Substitutions in a minibinder directed at a FecR domain protein

The binder covered the C-terminal stretch of its target, a FecR protein domain-containing protein from Comamonadaceae. This surface consists mainly of β-strands joined by short loops. It offers backbone groups for hydrogen bonding and a run of hydrophobic side chains, many of them valines, interspersed with charged residues.

Target sequence: MRHRTLQTTILVLLLHADLCGAAQVQRAGTIKSVQGDVRLLQQNTPRTVAPGAAVAEADRVVTGRNASATFTLRDGMMVTVGPNSTLDLAKVRFDPVTQEGSIGLSLLQGVVRVVTGVIGKLHPEQVEIATPTSVVGVRGTDFIVEVP

Starting sequence of the 76-residue minibinder: RLIVRLPGLIIIIDFDPDDGIFEVRFGGPGNGVRVYVPLDLDDPDDRIAELVTRANNRTYLARYPADDPDNPFRVQ

Predicted complex (target, then binder):
């Protein structure tokens, strides 16, 4: 029964793939563009930075003097990290079915521009930008936060 | 331009009608945070900005347009 043997093999592979696939769905966003010296640190380990690469919760984005990076989070928020900046993706939670979630960014140094996505439009209080001295929430579609 | 001086905190609120930019600065002397909100006053979805800032266990609210131009800022 060659068809039954093939179906059994596919079923076992699908079960393992389903479990692995579910465990691998942890992307917080996607890098859209990179200019200059941009580093992405995952648990203090450097990772490849290129358009199309994933970003995840707890990632740190570090930019040099003439550098910038733009990425889009799962809710459609667009984030641009300007020069001389360090930005942590401290919390990125989004459920695309319910459109609920929260986003916490930590700007330790430098400048970030935010164009709000679904979370910021529906629940602007669920988007926060933390700095060393304050936590900022903005009701608006486009804003810039700078830590000198 | 509005300047609010608090113990350990200076808050500066400014709107430049020529640029259409609402700016709020927070922090002590020599360092701080700046927030810039560009507004399009002709777009009903982009002509109001509200900024909530938490610092030193206090909440500060800045809004453009101000509900009261003499008191655009609140402390919780």

In the starting model, the binder engaged this surface chiefly through its fourth and fifth strands. In strand 4, binder R34 and Y36 made backbone hydrogen bonds with target E146 and I144, respectively. In strand 5, binder E50, V52 and R54 paired in the same way with target R139, G137 and V135.

Each variant was made from the current lead, meaning the best design up to that point, and was compared with it. All structures and binding outcomes described here are computational estimates, and none was measured.

Variant 1. V35N replaced a valine in binder strand 4, which rested against target V136, with a polar residue of similar size. The substitution was predicted to be strongly deleterious, and the starting design remained the lead. The binder could no longer be placed reliably on the target, so no contacts could be assigned to N35. An amide is costly to bury against a hydrophobic side chain, and asparagine suits a β-strand much less than valine does. Either property could have disturbed this part of the interface.

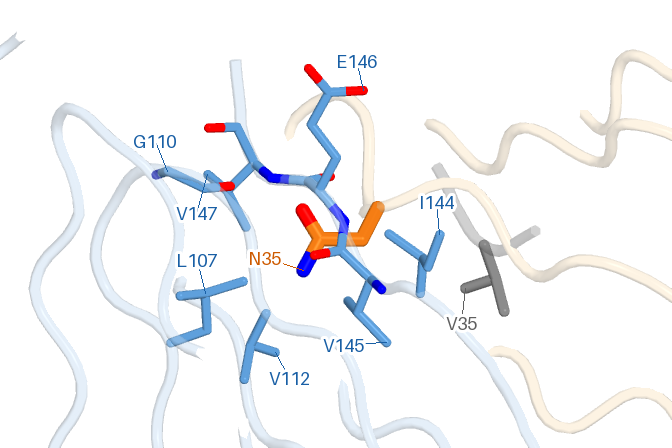
Binder substitution V35N, overlaid on the earlier pose near target I144, V145 and E146, with the old side chain in gray, the new one in orange and target residues in blue. Only one of the repeated predictions is pictured each time, with dashes for its possible hydrogen bonds; the text counts only contacts that most of the models share.

Variant 2. V35M + D46S + L51F altered both interface strands and the loop between them. Binder V35 lay against target V136, binder D46 was hydrogen-bonded to target T141, and binder L51 contacted target V136 and V138. The combination was computed to be unfavorable and was not kept. It gave no dependable model of the complex. Larger side chains at 35 and 51 may have crowded the area around target V136, and the shorter serine may have failed to reach T141, but the effects could not be separated.

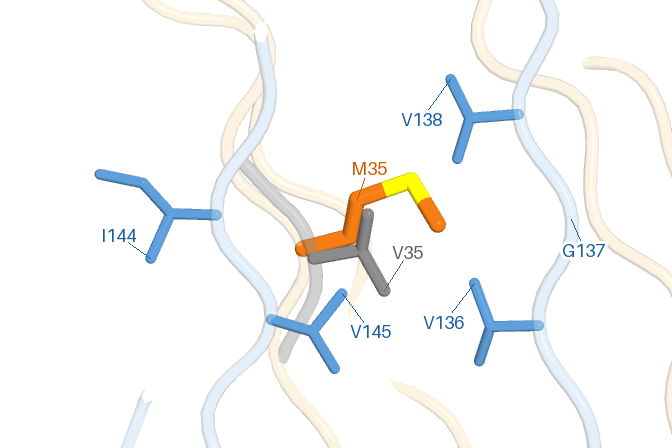
Binder substitution V35M with target V136, G137, V138, I144 and V145.

Variant 3. P38F exchanged a proline in binder strand 4, which touched target D142, for phenylalanine. This was predicted to be beneficial, and the variant became the current lead. F38 formed a backbone hydrogen bond with target D142 and lay against target R113, D142, F143 and I144. Binder V37 also gained contact with target V138, and binder D46 settled against target T141, although the hydrogen bond from binder Y36 to target E146 was lost. Proline has no backbone NH to donate, so its removal probably allowed the strand pairing to extend, while the larger side chain covered more of the target.

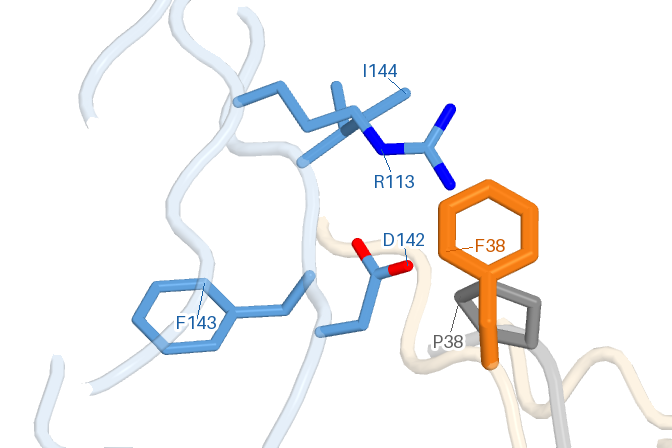
Binder substitution P38F with target R113, D142, F143 and I144.

Variant 4. E50L put a hydrophobic residue in place of a glutamate in binder strand 5, which lay against target R139 and paired with its backbone. The change was predicted to be harmful, and E50 was retained. L50 made no persistent contact with the target, and the binder shifted. Binder E23, R25 and G27 now paired with the backbone of target R139, G137 and V135, while binder V35, V37 and F38 lost hydrophobic contacts. The glutamate's attraction to R139 may therefore have helped determine which binder strand paired with this segment.

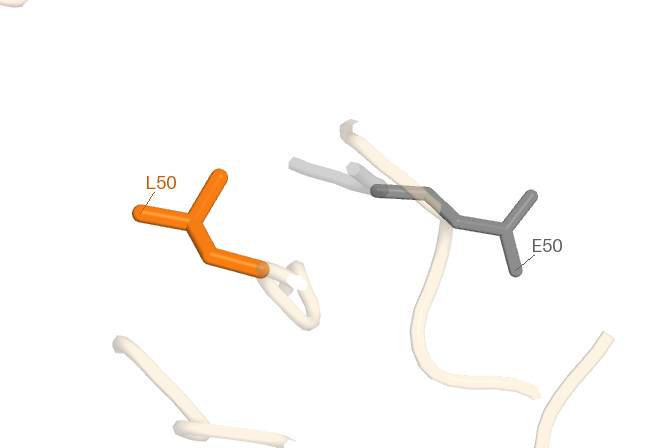
Binder substitution E50L with the two designs superimposed and no target residue near enough to be drawn.

Variant 5. Y36R introduced a positive charge into binder strand 4, where the tyrosine had contacted target I144 and hydrogen-bonded to its backbone. The substitution was computed to be favorable and was carried forward. R36 kept the backbone bond and added a salt bridge to target E146. Binder R34 also came to lie against E146 and formed a salt bridge with it, while binder V35 lost contact with target V136. Pairing the target's glutamate with positive charge apparently outweighed the lost packing.

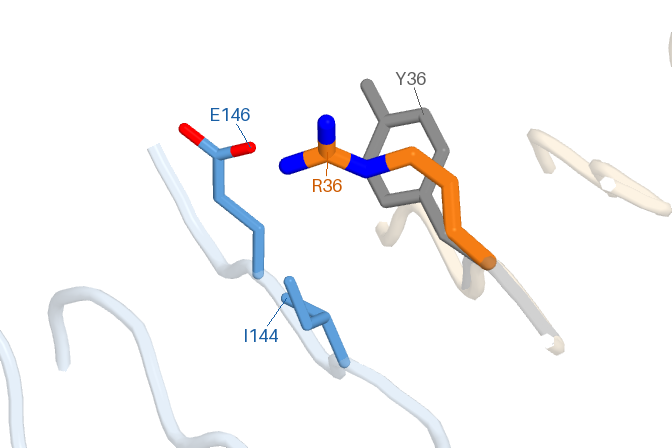
Binder substitution Y36R with target I144 and E146.

Variant 6. T53I replaced a threonine in binder strand 5 that only grazed target S134, V135 and V136. It was predicted to be helpful, and this variant took over as the lead. I53 itself made just a marginal contact with target V135, while binder L51 moved its packing from target V136 to V138. These contacts did not clearly explain the gain. Isoleucine keeps the β-branching of threonine but lacks its hydroxyl, so it may have suited a strand with hydrophobic surroundings.

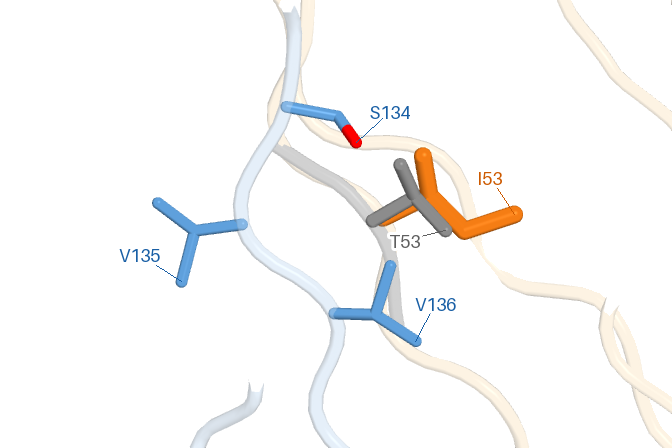
Binder substitution T53I with target S134, V135 and V136.

Variant 7. G32L added a side chain in the binder loop preceding strand 4, where glycine had brushed target E146 and P148. The substitution was predicted to be beneficial and joined the lead. L32 touched the same residues just as lightly, and binder R34 no longer lay closely against target E146. The contacts offered no evident cause, though replacing glycine may have made the loop less flexible.

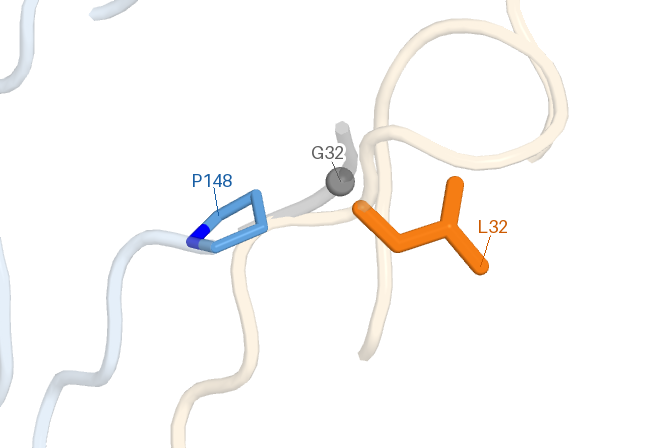
Binder substitution G32L with target P148.

Variant 8. G28R placed an arginine at a binder loop position that had no lasting contact with the target. The change was predicted to be neutral, and the lead kept its glycine. R28 did not engage the target either. The long, charged side chain was presumably accommodated in solvent, where it had little influence on the interface.

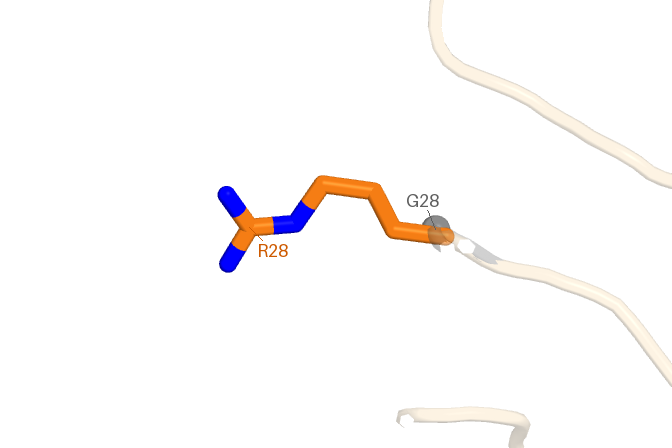
Binder substitution G28R, with no target residue close enough to be shown.

Variant 9. N57G removed the side chain of an asparagine in the loop following binder strand 5, another position without a consistent partner on the target. The variant was computed to be about equal to the current lead and was not adopted. G57 likewise stayed clear of the target. Loops often accept glycine, and this one appeared to have no particular need for the amide.

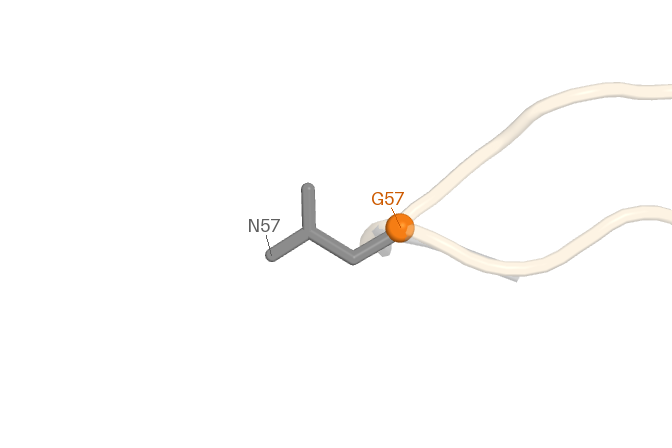
Binder substitution N57G, with no target residue within drawing distance.

Variant 10. V33K substituted lysine for a valine in binder strand 4 that sat against target T131. The predicted effect was severely harmful, so V33 stayed. No reliable bound arrangement emerged. The valine probably occupied a snug, partly buried site, in which a long side chain would fit poorly and a charge would be deprived of water. The result resembled that of V35N, two residues along on the same face of the strand.

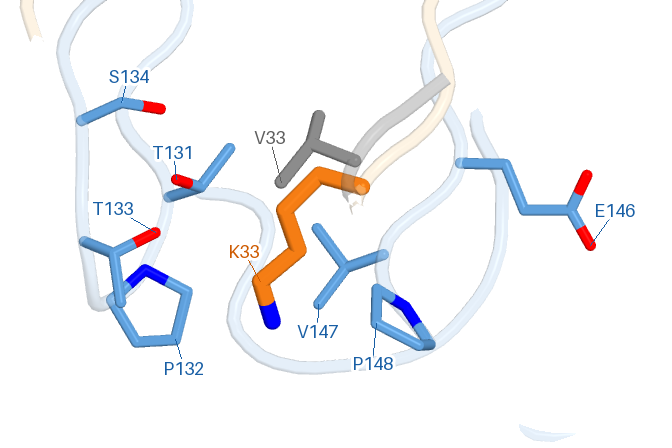
Binder substitution V33K, overlaid on the earlier pose near target T131, P132, T133, S134 and V147.

Variant 11. R36E reversed the charge of the binder residue that formed a salt bridge with target E146 and a backbone hydrogen bond with target I144. It was computed to be highly unfavorable and was discarded. E36 had no stable contact with the target, and the binder moved, separating binder V37 from target F143 and ending the packing of binder E50 against target R139. Repulsion from E146 was the likely cause. The order of preference at position 36, arginine over tyrosine over glutamate, matched what would be expected opposite an acidic residue.

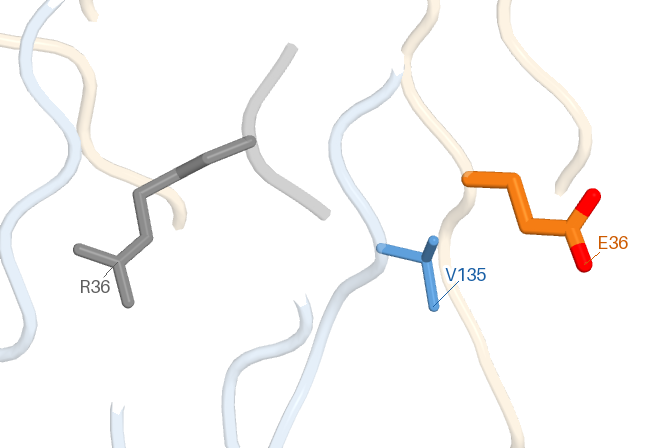
Binder substitution R36E with the two designs superimposed and target V135 shown.

Variant 12. L32A + E50R + R54Y shortened a loop residue and changed two charged residues in binder strand 5. Binder L32 had only skimmed target E146 and P148. Binder E50 engaged target R139 through a backbone hydrogen bond, packing and a salt bridge, while binder R54 formed a salt bridge with target E128 and both paired with and lay against target V135. Together the substitutions were predicted to be strongly deleterious, and none was kept. The position of the binder became uncertain. A plausible reason was the loss of charge pairing along strand 5, with R50 facing another arginine and Y54 unable to balance E128, but the share of each substitution was unresolved.

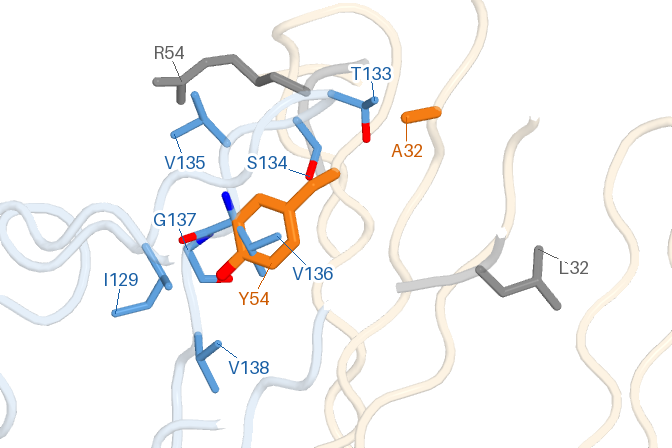
Binder substitutions R54Y and L32A, overlaid on the earlier pose with target I129 and T133 through V138.

Variant 13. V37L lengthened a hydrophobic side chain in binder strand 4 that contacted target F143. The substitution was computed to be unfavorable, leaving the lead unchanged. L37 reached both target V138 and F143, and binder L51 regained contact with target V136, but the salt bridge between binder R36 and target E146 disappeared. Additional hydrophobic contact thus did not ensure better predicted binding. Leucine is bulkier than valine and less inclined to form strands, and it may have strained the local pairing.

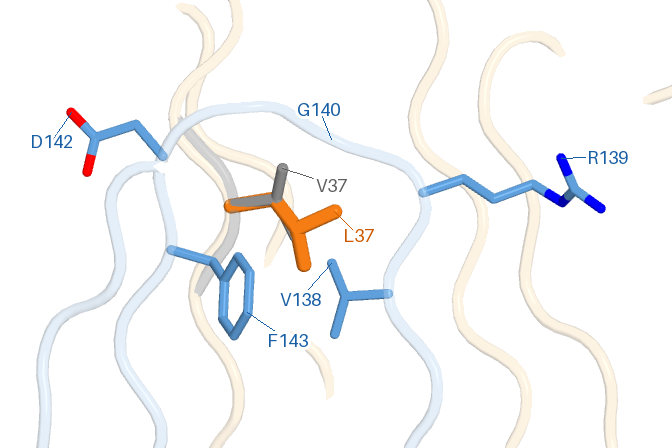
Binder substitution V37L with target V138, R139, G140, D142 and F143.

Variant 14. E50R, this time alone, replaced the binder glutamate that lay against target R139 and held it through a salt bridge and a backbone hydrogen bond. It was predicted to be very harmful and was not retained. The binder adopted a different pose, in which R50 had no consistent target partner. Repulsion between the arginines would explain this, and would fit the milder penalty seen earlier with uncharged leucine. E50R could by itself have accounted for a loss like that of variant 12, although this did not show that L32A or R54Y was harmless.

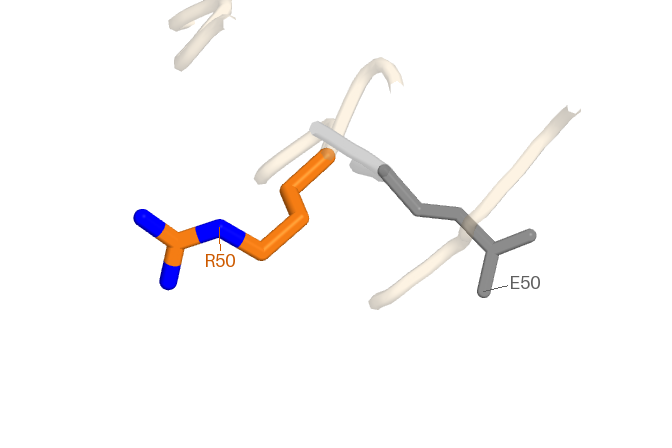
Binder substitution E50R with the two designs superimposed and no target residue close enough to appear.

Variant 15. L51V + N57G + P65D shortened the leucine in binder strand 5 that rested on target V138. It also changed loop residue N57 and strand 6 residue P65, neither of which maintained contact with the target. The combination was predicted to be beneficial, and all three substitutions entered the lead. V51 only lightly touched target V136 and G137, and G57 and D65 remained off the interface. Binder V52 now lay against target G137, while binder D46 lost its hydrogen bond to target T141. A smaller, β-branched residue at 51 may have let strand 5 settle closer, and removing a proline may have steadied strand 6. N57G had been neutral alone, which pointed toward the other two substitutions without distinguishing between them.

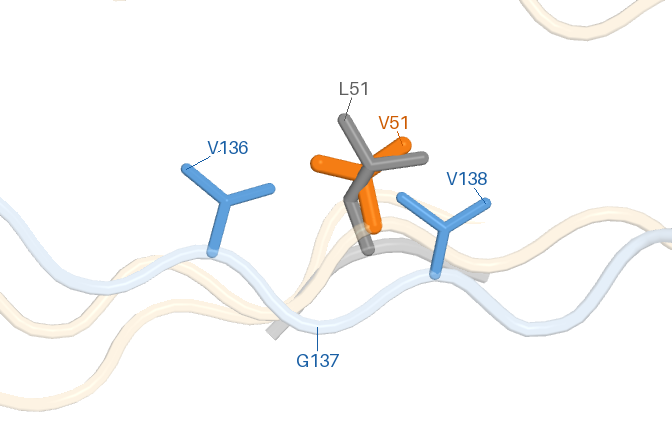
Binder substitution L51V with target V136, G137 and V138.

Variant 16. G28R was introduced into the updated lead, in which this binder loop glycine still had no regular contact with the target. It was predicted to be harmless but brought no advantage, and it was left out. R28 again found no partner, although nearby binder N31 came to rest against target P148. Similar outcomes in two backgrounds suggested that position 28 contributed little to the modelled interaction.

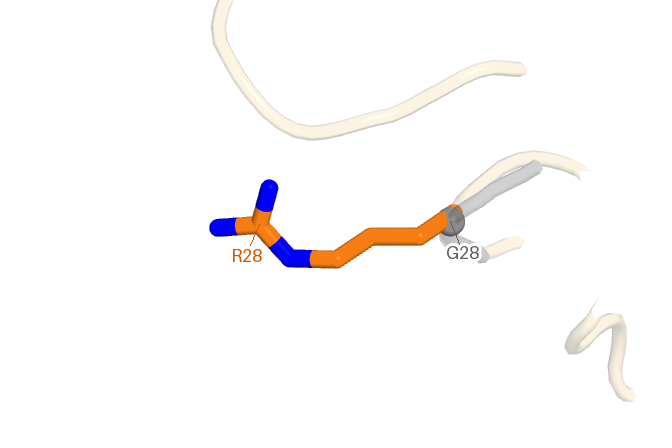
Binder substitution G28R, with no target residue near enough to be included.

Variant 17. R63P removed an arginine in binder strand 6 whose positive charge lay close to that of target R139. The change was computed to be highly unfavorable, and R63 was kept. The complex could not be modelled with confidence. Any relief of repulsion was probably outweighed by the effect of proline, which lacks a backbone NH and can distort a β-sheet. Because no other residue was tried here, the result did not establish a need for arginine itself.

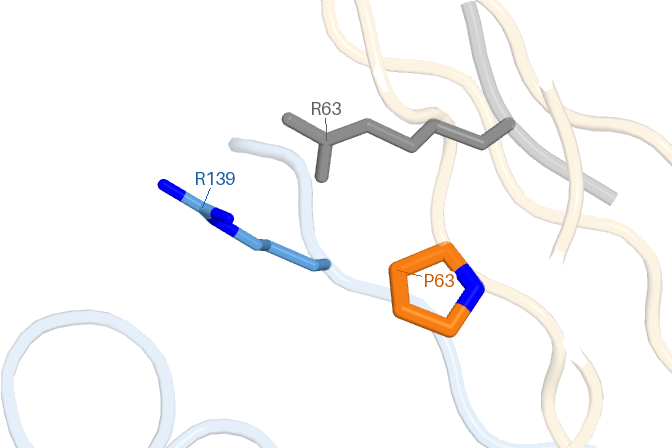
Binder substitution R63P, overlaid on the earlier pose with target R139.

Variant 18. F38M exchanged an aromatic ring in binder strand 4 for a flexible hydrophobic chain. The phenylalanine had paired with the backbone of target D142 and covered target D142, F143 and I144. The substitution was predicted to be neutral, and F38 remained in the lead. M38 reproduced these contacts, although the salt bridge from binder R36 to target E146 was lost. Position 38 therefore seemed to call for a free backbone NH and a sizeable nonpolar side chain, with no requirement for a ring. The result also suggested that losing the same salt bridge was not the whole explanation for V37L.

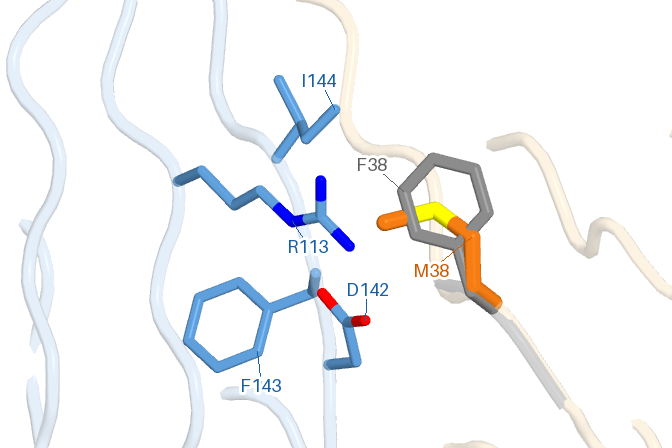
Binder substitution F38M with target R113, D142, F143 and I144.

The best design overall was variant 15, which carried G32L + Y36R + P38F + L51V + T53I + N57G + P65D. Its interface was modelled with confidence, and its predicted binding was far more favorable than that of the starting design.

Final sequence: RLIVRLPGLIIIIDFDPDDGIFEVRFGGPGNLVRVRVFLDLDDPDDRIAEVVIRANGRTYLARYDADDPDNPFRVQ

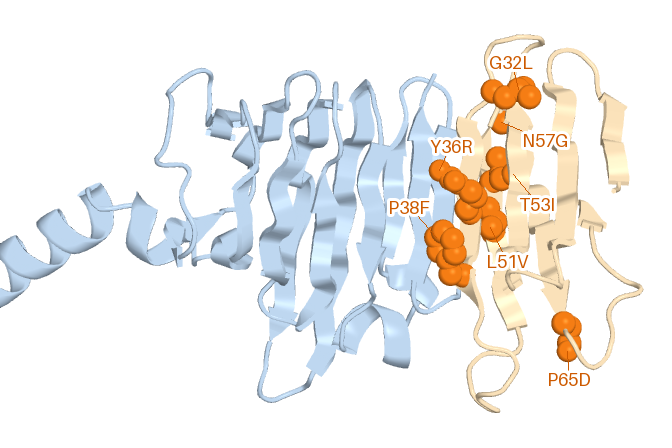
The final complex, with the target in pale blue, the binder in pale orange and the side chains that differ from the start as orange spheres.

Against this target, the predictions favor a binder that pairs its backbone with two segments: binder positions 34, 36 and 38 with target E146, I144 and D142, and binder positions 50, 52 and 54 with target R139, G137 and V135. Position 38 is best served by a large hydrophobic residue, such as phenylalanine or methionine, in place of proline. Compact valines suit binder positions 33, 35 and 37, which in the final model met target T131, V145 and F143. Binder F26 added packing against target S134 and V136, and binder V52 against target G137, though neither was varied.

The predictions also favor complementary charges, particularly arginine at binder position 36 opposite target E146 and glutamate at position 50 opposite target R139. The salt bridges from binder R34 to target E146 and from binder R54 to target E128 fit this pattern but were not tested separately. At the margins, leucine at binder position 32 and isoleucine at 53 are preferred for less certain reasons, and valine at 51 and aspartate at 65 have support only in combination. The features the predictions disfavor in the binder are polar or charged residues at 33 and 35, leucine at 37, an acid at 36, a hydrophobic or especially a basic residue at 50, and proline at strand positions 38 and 63.